Student: Which surface does this minibinder cover on the bacillithiol system redox-active protein YtxJ?

Target: MYKKFNSISEISNNAIIFKHSNACPTSFRAKEEVDKIAKNNDVNIIIVQENRKLSNEIEEHYKIKHESPQIIIIKSGKVIGKLNHFDIKEEEINKILTKSD

Starting binder: SLEKMAENFADEVIKEISDIKITEKDIKEIKEYLKDVLKKMLKKYSGEDKDEIYKTLKKFFVKVFKDKYFKLGISPKEILKILKENQKDWFKQ

Tutor: It covers the target's largely nonpolar stretch from Ala23 to Phe28, the charged Arg29 and Glu32, and a loop bearing Phe86. All structures and binding changes here are computed predictions, not observations.

Student: Binder Glu48 touches target Phe86 near Asp87, and binder Lys63 touches target Phe28. Would ordering E48D+K63R give me a better binder?

Tutor: No, a worse one is predicted. Arg63 adds a salt bridge to target Glu32, but Asp48 keeps a negative charge beside target Asp87. These contacts don't explain the decline.

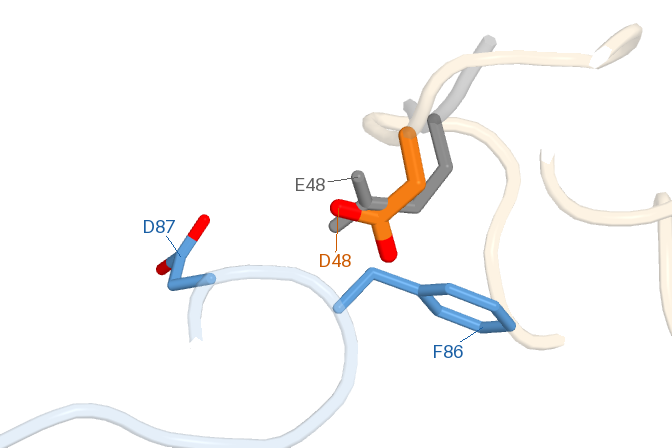
E48D beside target Phe86 and Asp87, with the old side chain gray, the new orange and target residues blue. Dashes in these pictures mark polar contacts in a single prediction; some don't hold up in repeat predictions, and the text doesn't count them.

Student: Binder Thr56 meets target Arg29 and Phe86, while binder Phe60 covers target Cys24, Pro25 and Phe28. Would T56W+F60Q make the complex more or less stable?

Tutor: Far less stable, by prediction. No reliable pose emerges. Lost aromatic packing or crowding by tryptophan could be responsible.

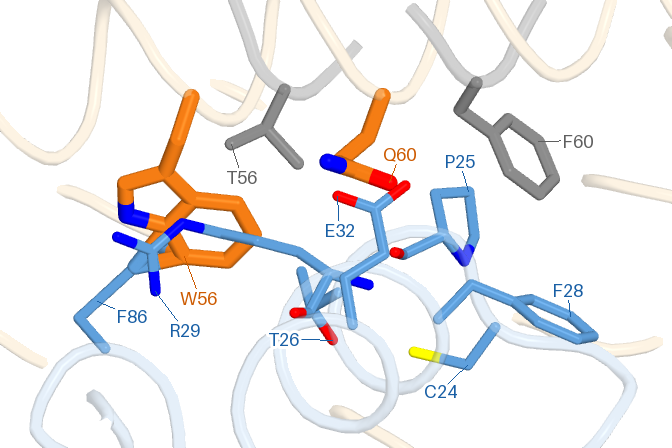
T56W+F60Q with target Pro25, Phe28, Arg29 and Phe86.

Student: Binder Asn86 touches target Ala23. Binder Trp90 hydrogen-bonds to that alanine's backbone and lies against target Cys24 and Pro25. Is N86A+W90L likely to be stickier?

Tutor: No, it is predicted to be far less sticky, and its placement is uncertain. Leucine cannot make tryptophan's hydrogen bond, which may contribute.

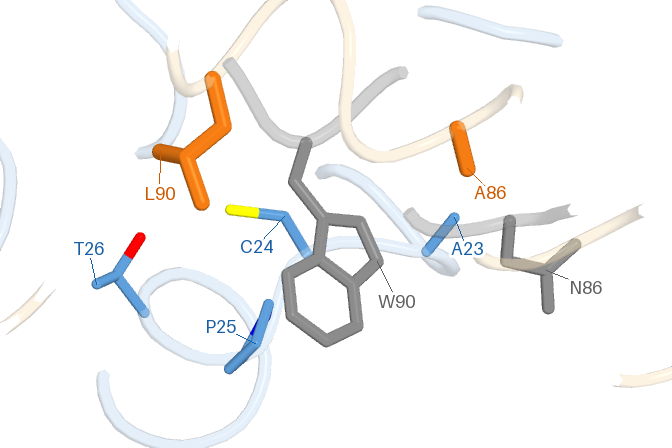
N86A+W90L with target Ala23, Cys24 and Pro25.

Student: Binder Leu57, like Trp90, touches target Pro25. Is binding enhanced by L57D+W90F?

Tutor: No, predicted binding is diminished. The pose is unresolved, but burying a charge and losing a hydrogen bond could both cost.

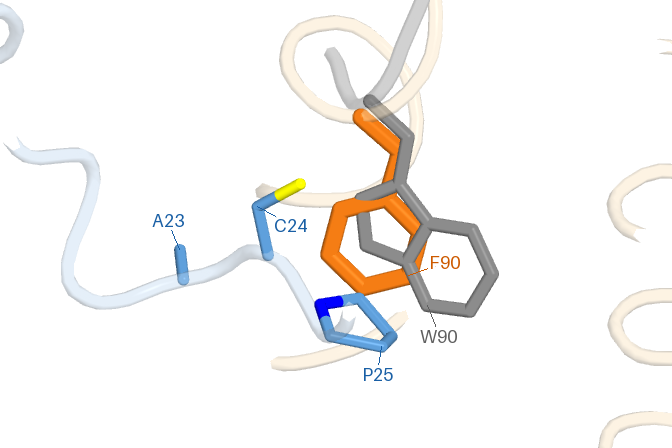
W90F with target Ala23, Cys24 and Pro25.

Student: Binder Phe60 and Lys63 both contact target Phe28. Is F60N+K63Q an upgrade?

Tutor: No, a large predicted downgrade, without a dependable pose. Small, polar asparagine probably cannot replace a ring on this nonpolar patch.

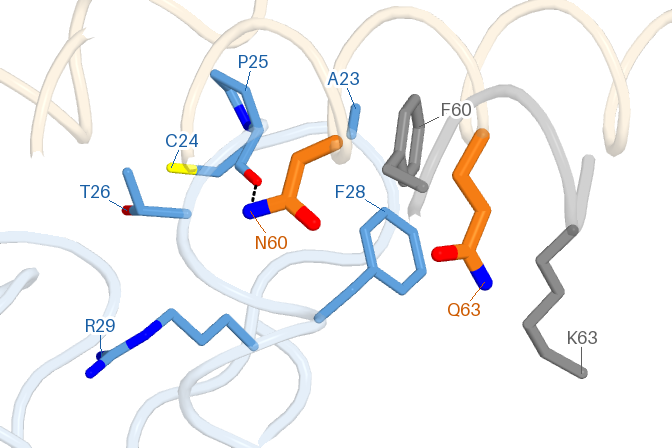
F60N+K63Q with target Cys24, Pro25 and Phe28.

Student: Binder Trp90 sits on target Pro25, while binder Gln93 grazes target Ser21, His66 and Ser68. How does W90I+Q93L look for binding?

Tutor: Poor; modelled binding deteriorates sharply. The mutant cannot be placed reliably, plausibly because isoleucine lacks tryptophan's broad ring and hydrogen-bond donor.

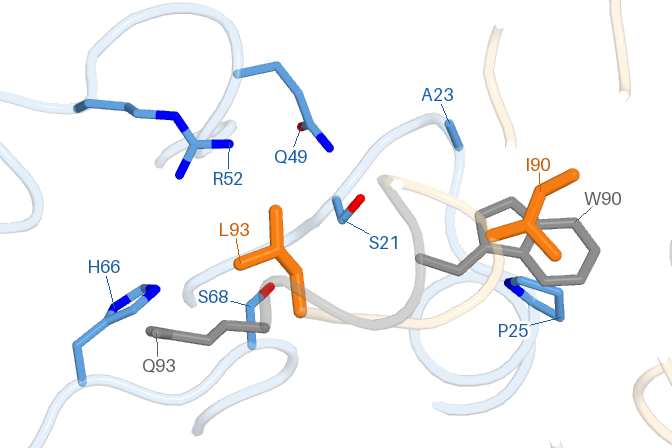
W90I+Q93L with target Ala23, Pro25 and His66.

Student: Binder Ile22 has no lasting target contact, and Glu48 lies by target Phe86 and Asp87. Would ordering I22L+E48V give me a better binder?

Tutor: Yes, a better one is predicted, and it becomes the running best. Val48 keeps the contact with target Phe86 and probably relieves repulsion from Asp87. Leu22 stays off the interface, though an indirect contribution is possible.

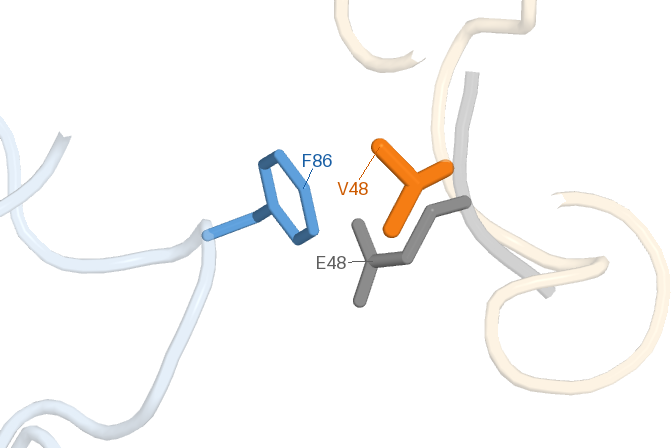
E48V with target Phe86.

Student: Binder Phe9 makes no steady target contact, and Asn86 rests on target Ala23. With F9L+N86A added, would the complex be more or less stable?

Tutor: More stable, as computed, so this mutant is now the running best. Ala86 only brushes target Ala23; binder Thr56 gains target Pro25, while binder Tyr45 loses target Thr26. Alanine may favor the binder's helix, but neither substitution is isolated.

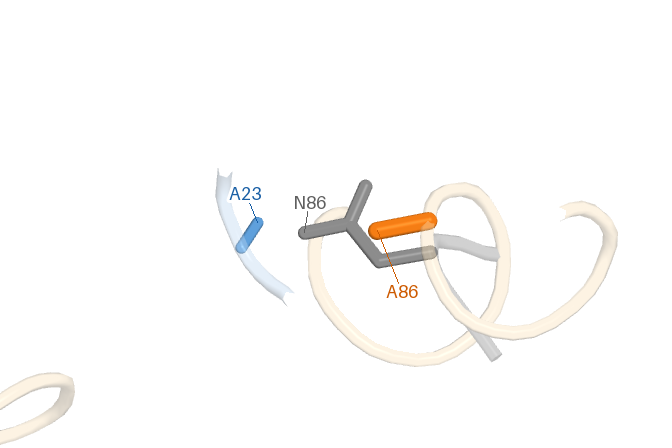
N86A with target Ala23.

Student: Binder Val48 touches target Phe86, and binder Asp89 forms a salt bridge with target Arg52. Is V48E+D89E likely to be stickier?

Tutor: No, it is expected to be less sticky. Glu89 keeps the bridge, but binder Met41 and Thr56 lose target Phe86. Renewed repulsion between Glu48 and target Asp87 is a likely cause.

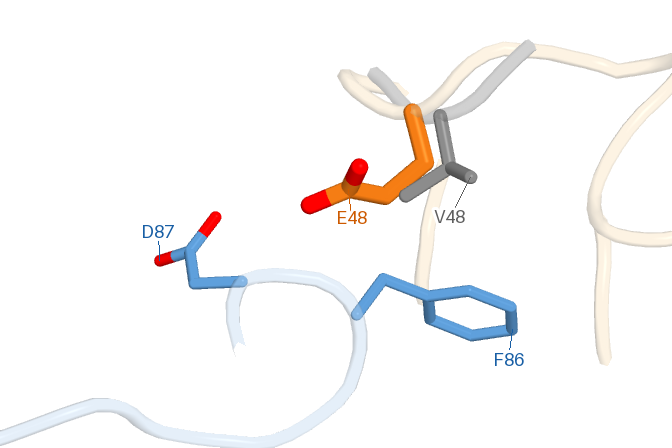
V48E with target Phe86 and Asp87.

Student: Binder Ala86 skims target Ala23, whose backbone hydrogen-bonds with binder Trp90. Is binding enhanced by A86N+W90F?

Tutor: No, it is diminished in the prediction. Asn86 regains packing against target Ala23, while binder Phe60 loses it. Phe90 still covers target Cys24 and Pro25, but the missing hydrogen bond probably matters.

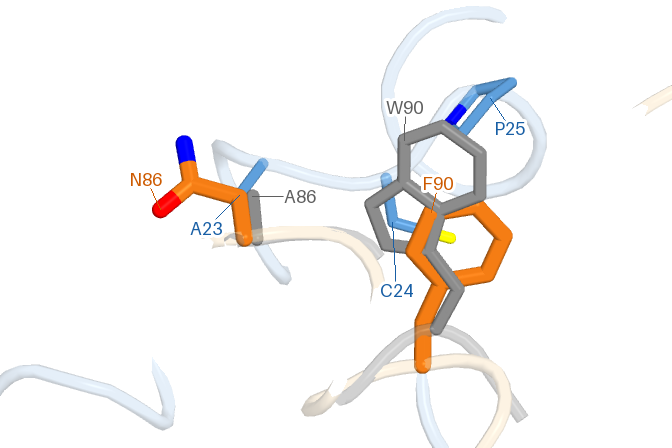
A86N+W90F with target Ala23, Cys24 and Pro25.

Student: Binder Tyr45 leans on target His85 and Phe86, and binder Asp89 pairs with target Arg52. Is Y45F+D89Y an upgrade?

Tutor: No, a predicted downgrade. Phe45 keeps both contacts and adds target Thr26, whereas Tyr89 finds no steady partner. The lost salt bridge seems the likelier cause.

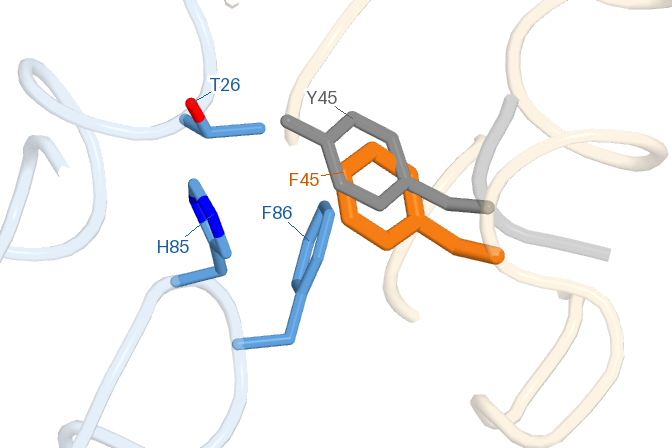
Y45F with target Thr26, His85 and Phe86.

Student: Binder Lys15 and Asp19 have no persistent target contacts. How does K15N+D19G look?

Tutor: Unremarkable, with predicted binding about unchanged. Neither new residue engages the target, which probably explains it. The substitutions are not kept.

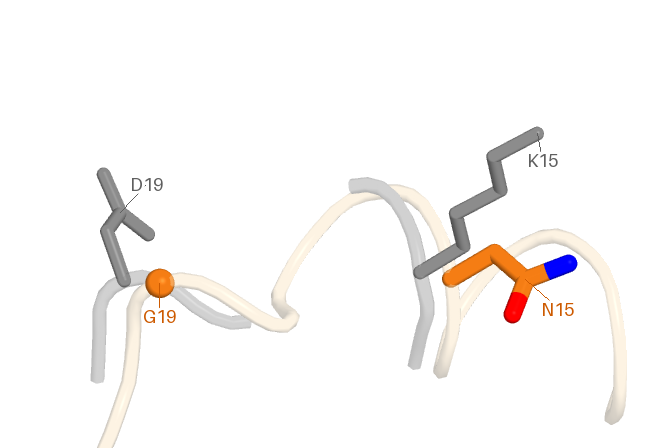
K15N+D19G, with no target residue near enough to draw.

Student: Binder Ala86 lightly touches target Ala23, and binder Gln93 skims target Lys65, His66 and Glu67. Would ordering A86G+Q93N give me a better binder?

Tutor: No, a worse one is expected. Asn93 gains hydrogen bonds to target Arg52 and Glu67, but Gly86 loses contact. Glycine's flexibility may weaken the binder's helix.

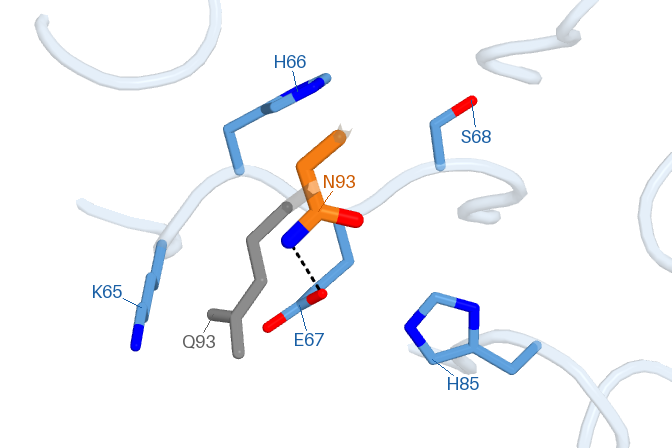
Q93N with target Lys65, His66 and Glu67.

Student: Binder Glu52 and Lys59 form salt bridges with target Arg29 and Glu32, respectively. Would E52Q+K59Y make the complex more or less stable?

Tutor: Much less stable, as modelled. Gln52 still touches target Phe86, and Tyr59 meets target Phe28 and hydrogen-bonds to Glu32. Both bridges disappear, and neutral contacts apparently cannot compensate.

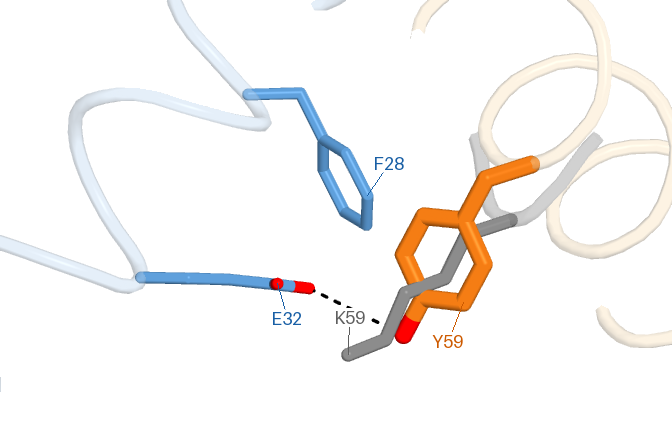
K59Y with target Phe28 and Glu32.

Student: Binder Val48 rests against target Phe86, and binder Gln93 grazes the target loop around His66. Is V48S+Q93E likely to be stickier?

Tutor: No, less sticky by prediction. Glu93 gains a salt bridge to target Arg52 and a hydrogen bond to His66. Ser48 still touches target Phe86, but polar serine probably suits that ring less than valine does.

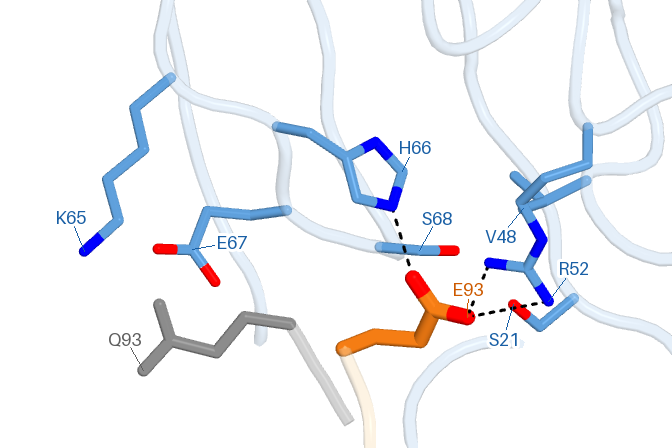
Q93E with target Arg52, His66 and Ser68.

Student: Binder Phe60 spans target Ala23, Cys24, Pro25 and Phe28, while binder Gln93 just reaches target His66. Is binding enhanced by F60V+Q93Y?

Tutor: No, computed binding is greatly diminished, with no trustworthy pose. Valine is nonpolar but probably too small to cover the patch.

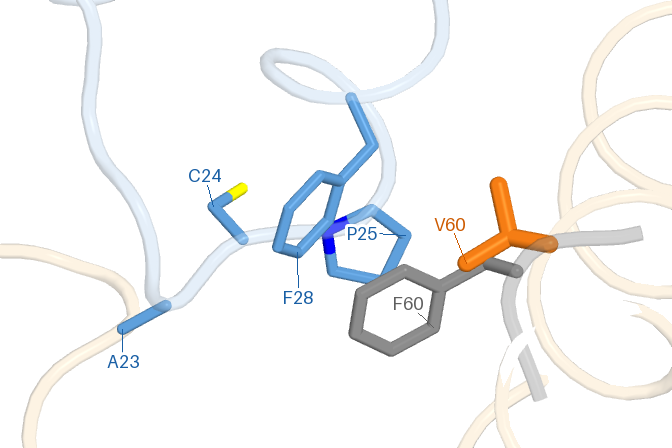
F60V with target Ala23, Cys24, Pro25 and Phe28.

Student: Binder Lys28 has no steady target partner, and Thr56 touches target Pro25, Arg29 and Phe86. Is K28N+T56I an upgrade?

Tutor: No, a modelled downgrade. Asn28 stays uninvolved and Ile56 keeps those contacts, but binder Met41 and Ile53 lose target Phe86, and binder Tyr45 trades target His85 for Thr26. The bulkier isoleucine may displace its neighbors.

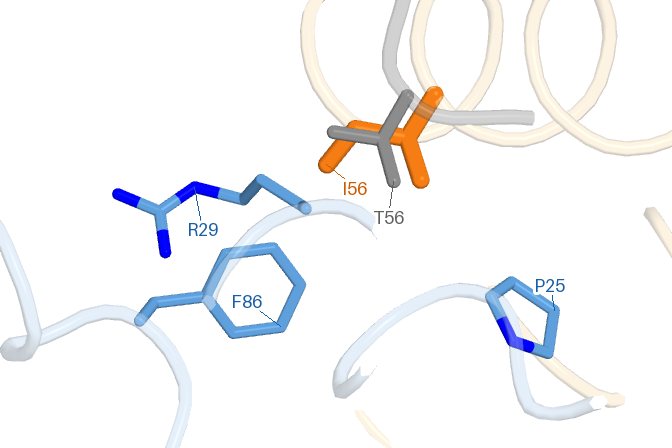
T56I with target Pro25, Arg29 and Phe86.

Student: Binder Phe60 and Trp90 share target Ala23, Cys24 and Pro25. How does F60Y+W90Y look?

Tutor: Poor; predicted binding deteriorates. Both rings keep target Cys24 and Pro25 but lose Ala23, including its backbone hydrogen bond. New hydrogen bonds from binder Tyr90 and Tyr45 to target Thr26 seem not to make up for that.

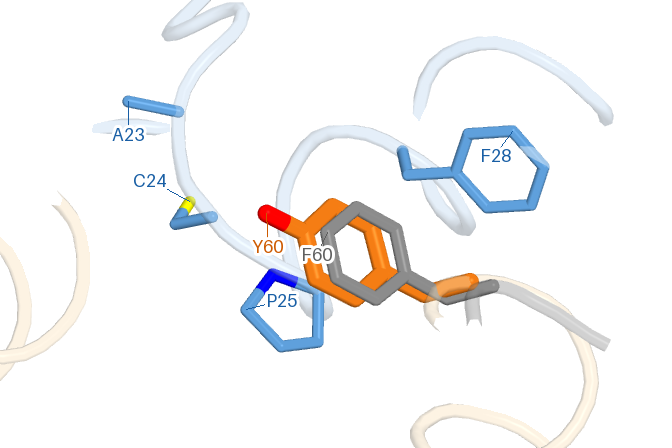
F60Y with target Ala23, Cys24, Pro25 and Phe28.

Student: Which design is best overall?

Tutor: The mutant carrying F9L+I22L+E48V+N86A, which has a confidently modelled interface and is predicted to bind far better than the start.

Final binder: SLEKMAENLADEVIKEISDIKLTEKDIKEIKEYLKDVLKKMLKKYSGVDKDEIYKTLKKFFVKVFKDKYFKLGISPKEILKILKEAQKDWFKQ

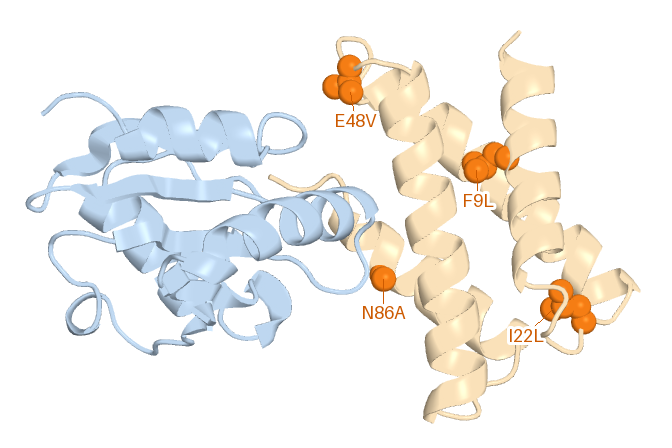
The final complex, with the target pale blue, the binder pale orange and substituted side chains as orange spheres.

Student: What does this target want from a binder?

Tutor: The predictions favor large aromatics, binder Phe60 and Trp90, over target Ala23 to Pro25, with tryptophan donating a backbone hydrogen bond and nonpolar Leu57 alongside. Around target Phe86, they favor binder Met41, Tyr45 and Ile53, a compact Thr56 and a nonpolar Val48. Binder Glu52, Lys59 and Asp89 supply opposite charges for target Arg29, Glu32 and Arg52, and small, helix-friendly alanine suits binder position 86.

Because substitutions come in pairs, individual preferences remain inferences. Still, the predictions argue against shrinking the binder's rings at 60 and 90 or making them more polar, placing an acid near target Asp87, or removing the salt bridges. Extra polar contacts at binder position 93 do not appear to offset losses elsewhere.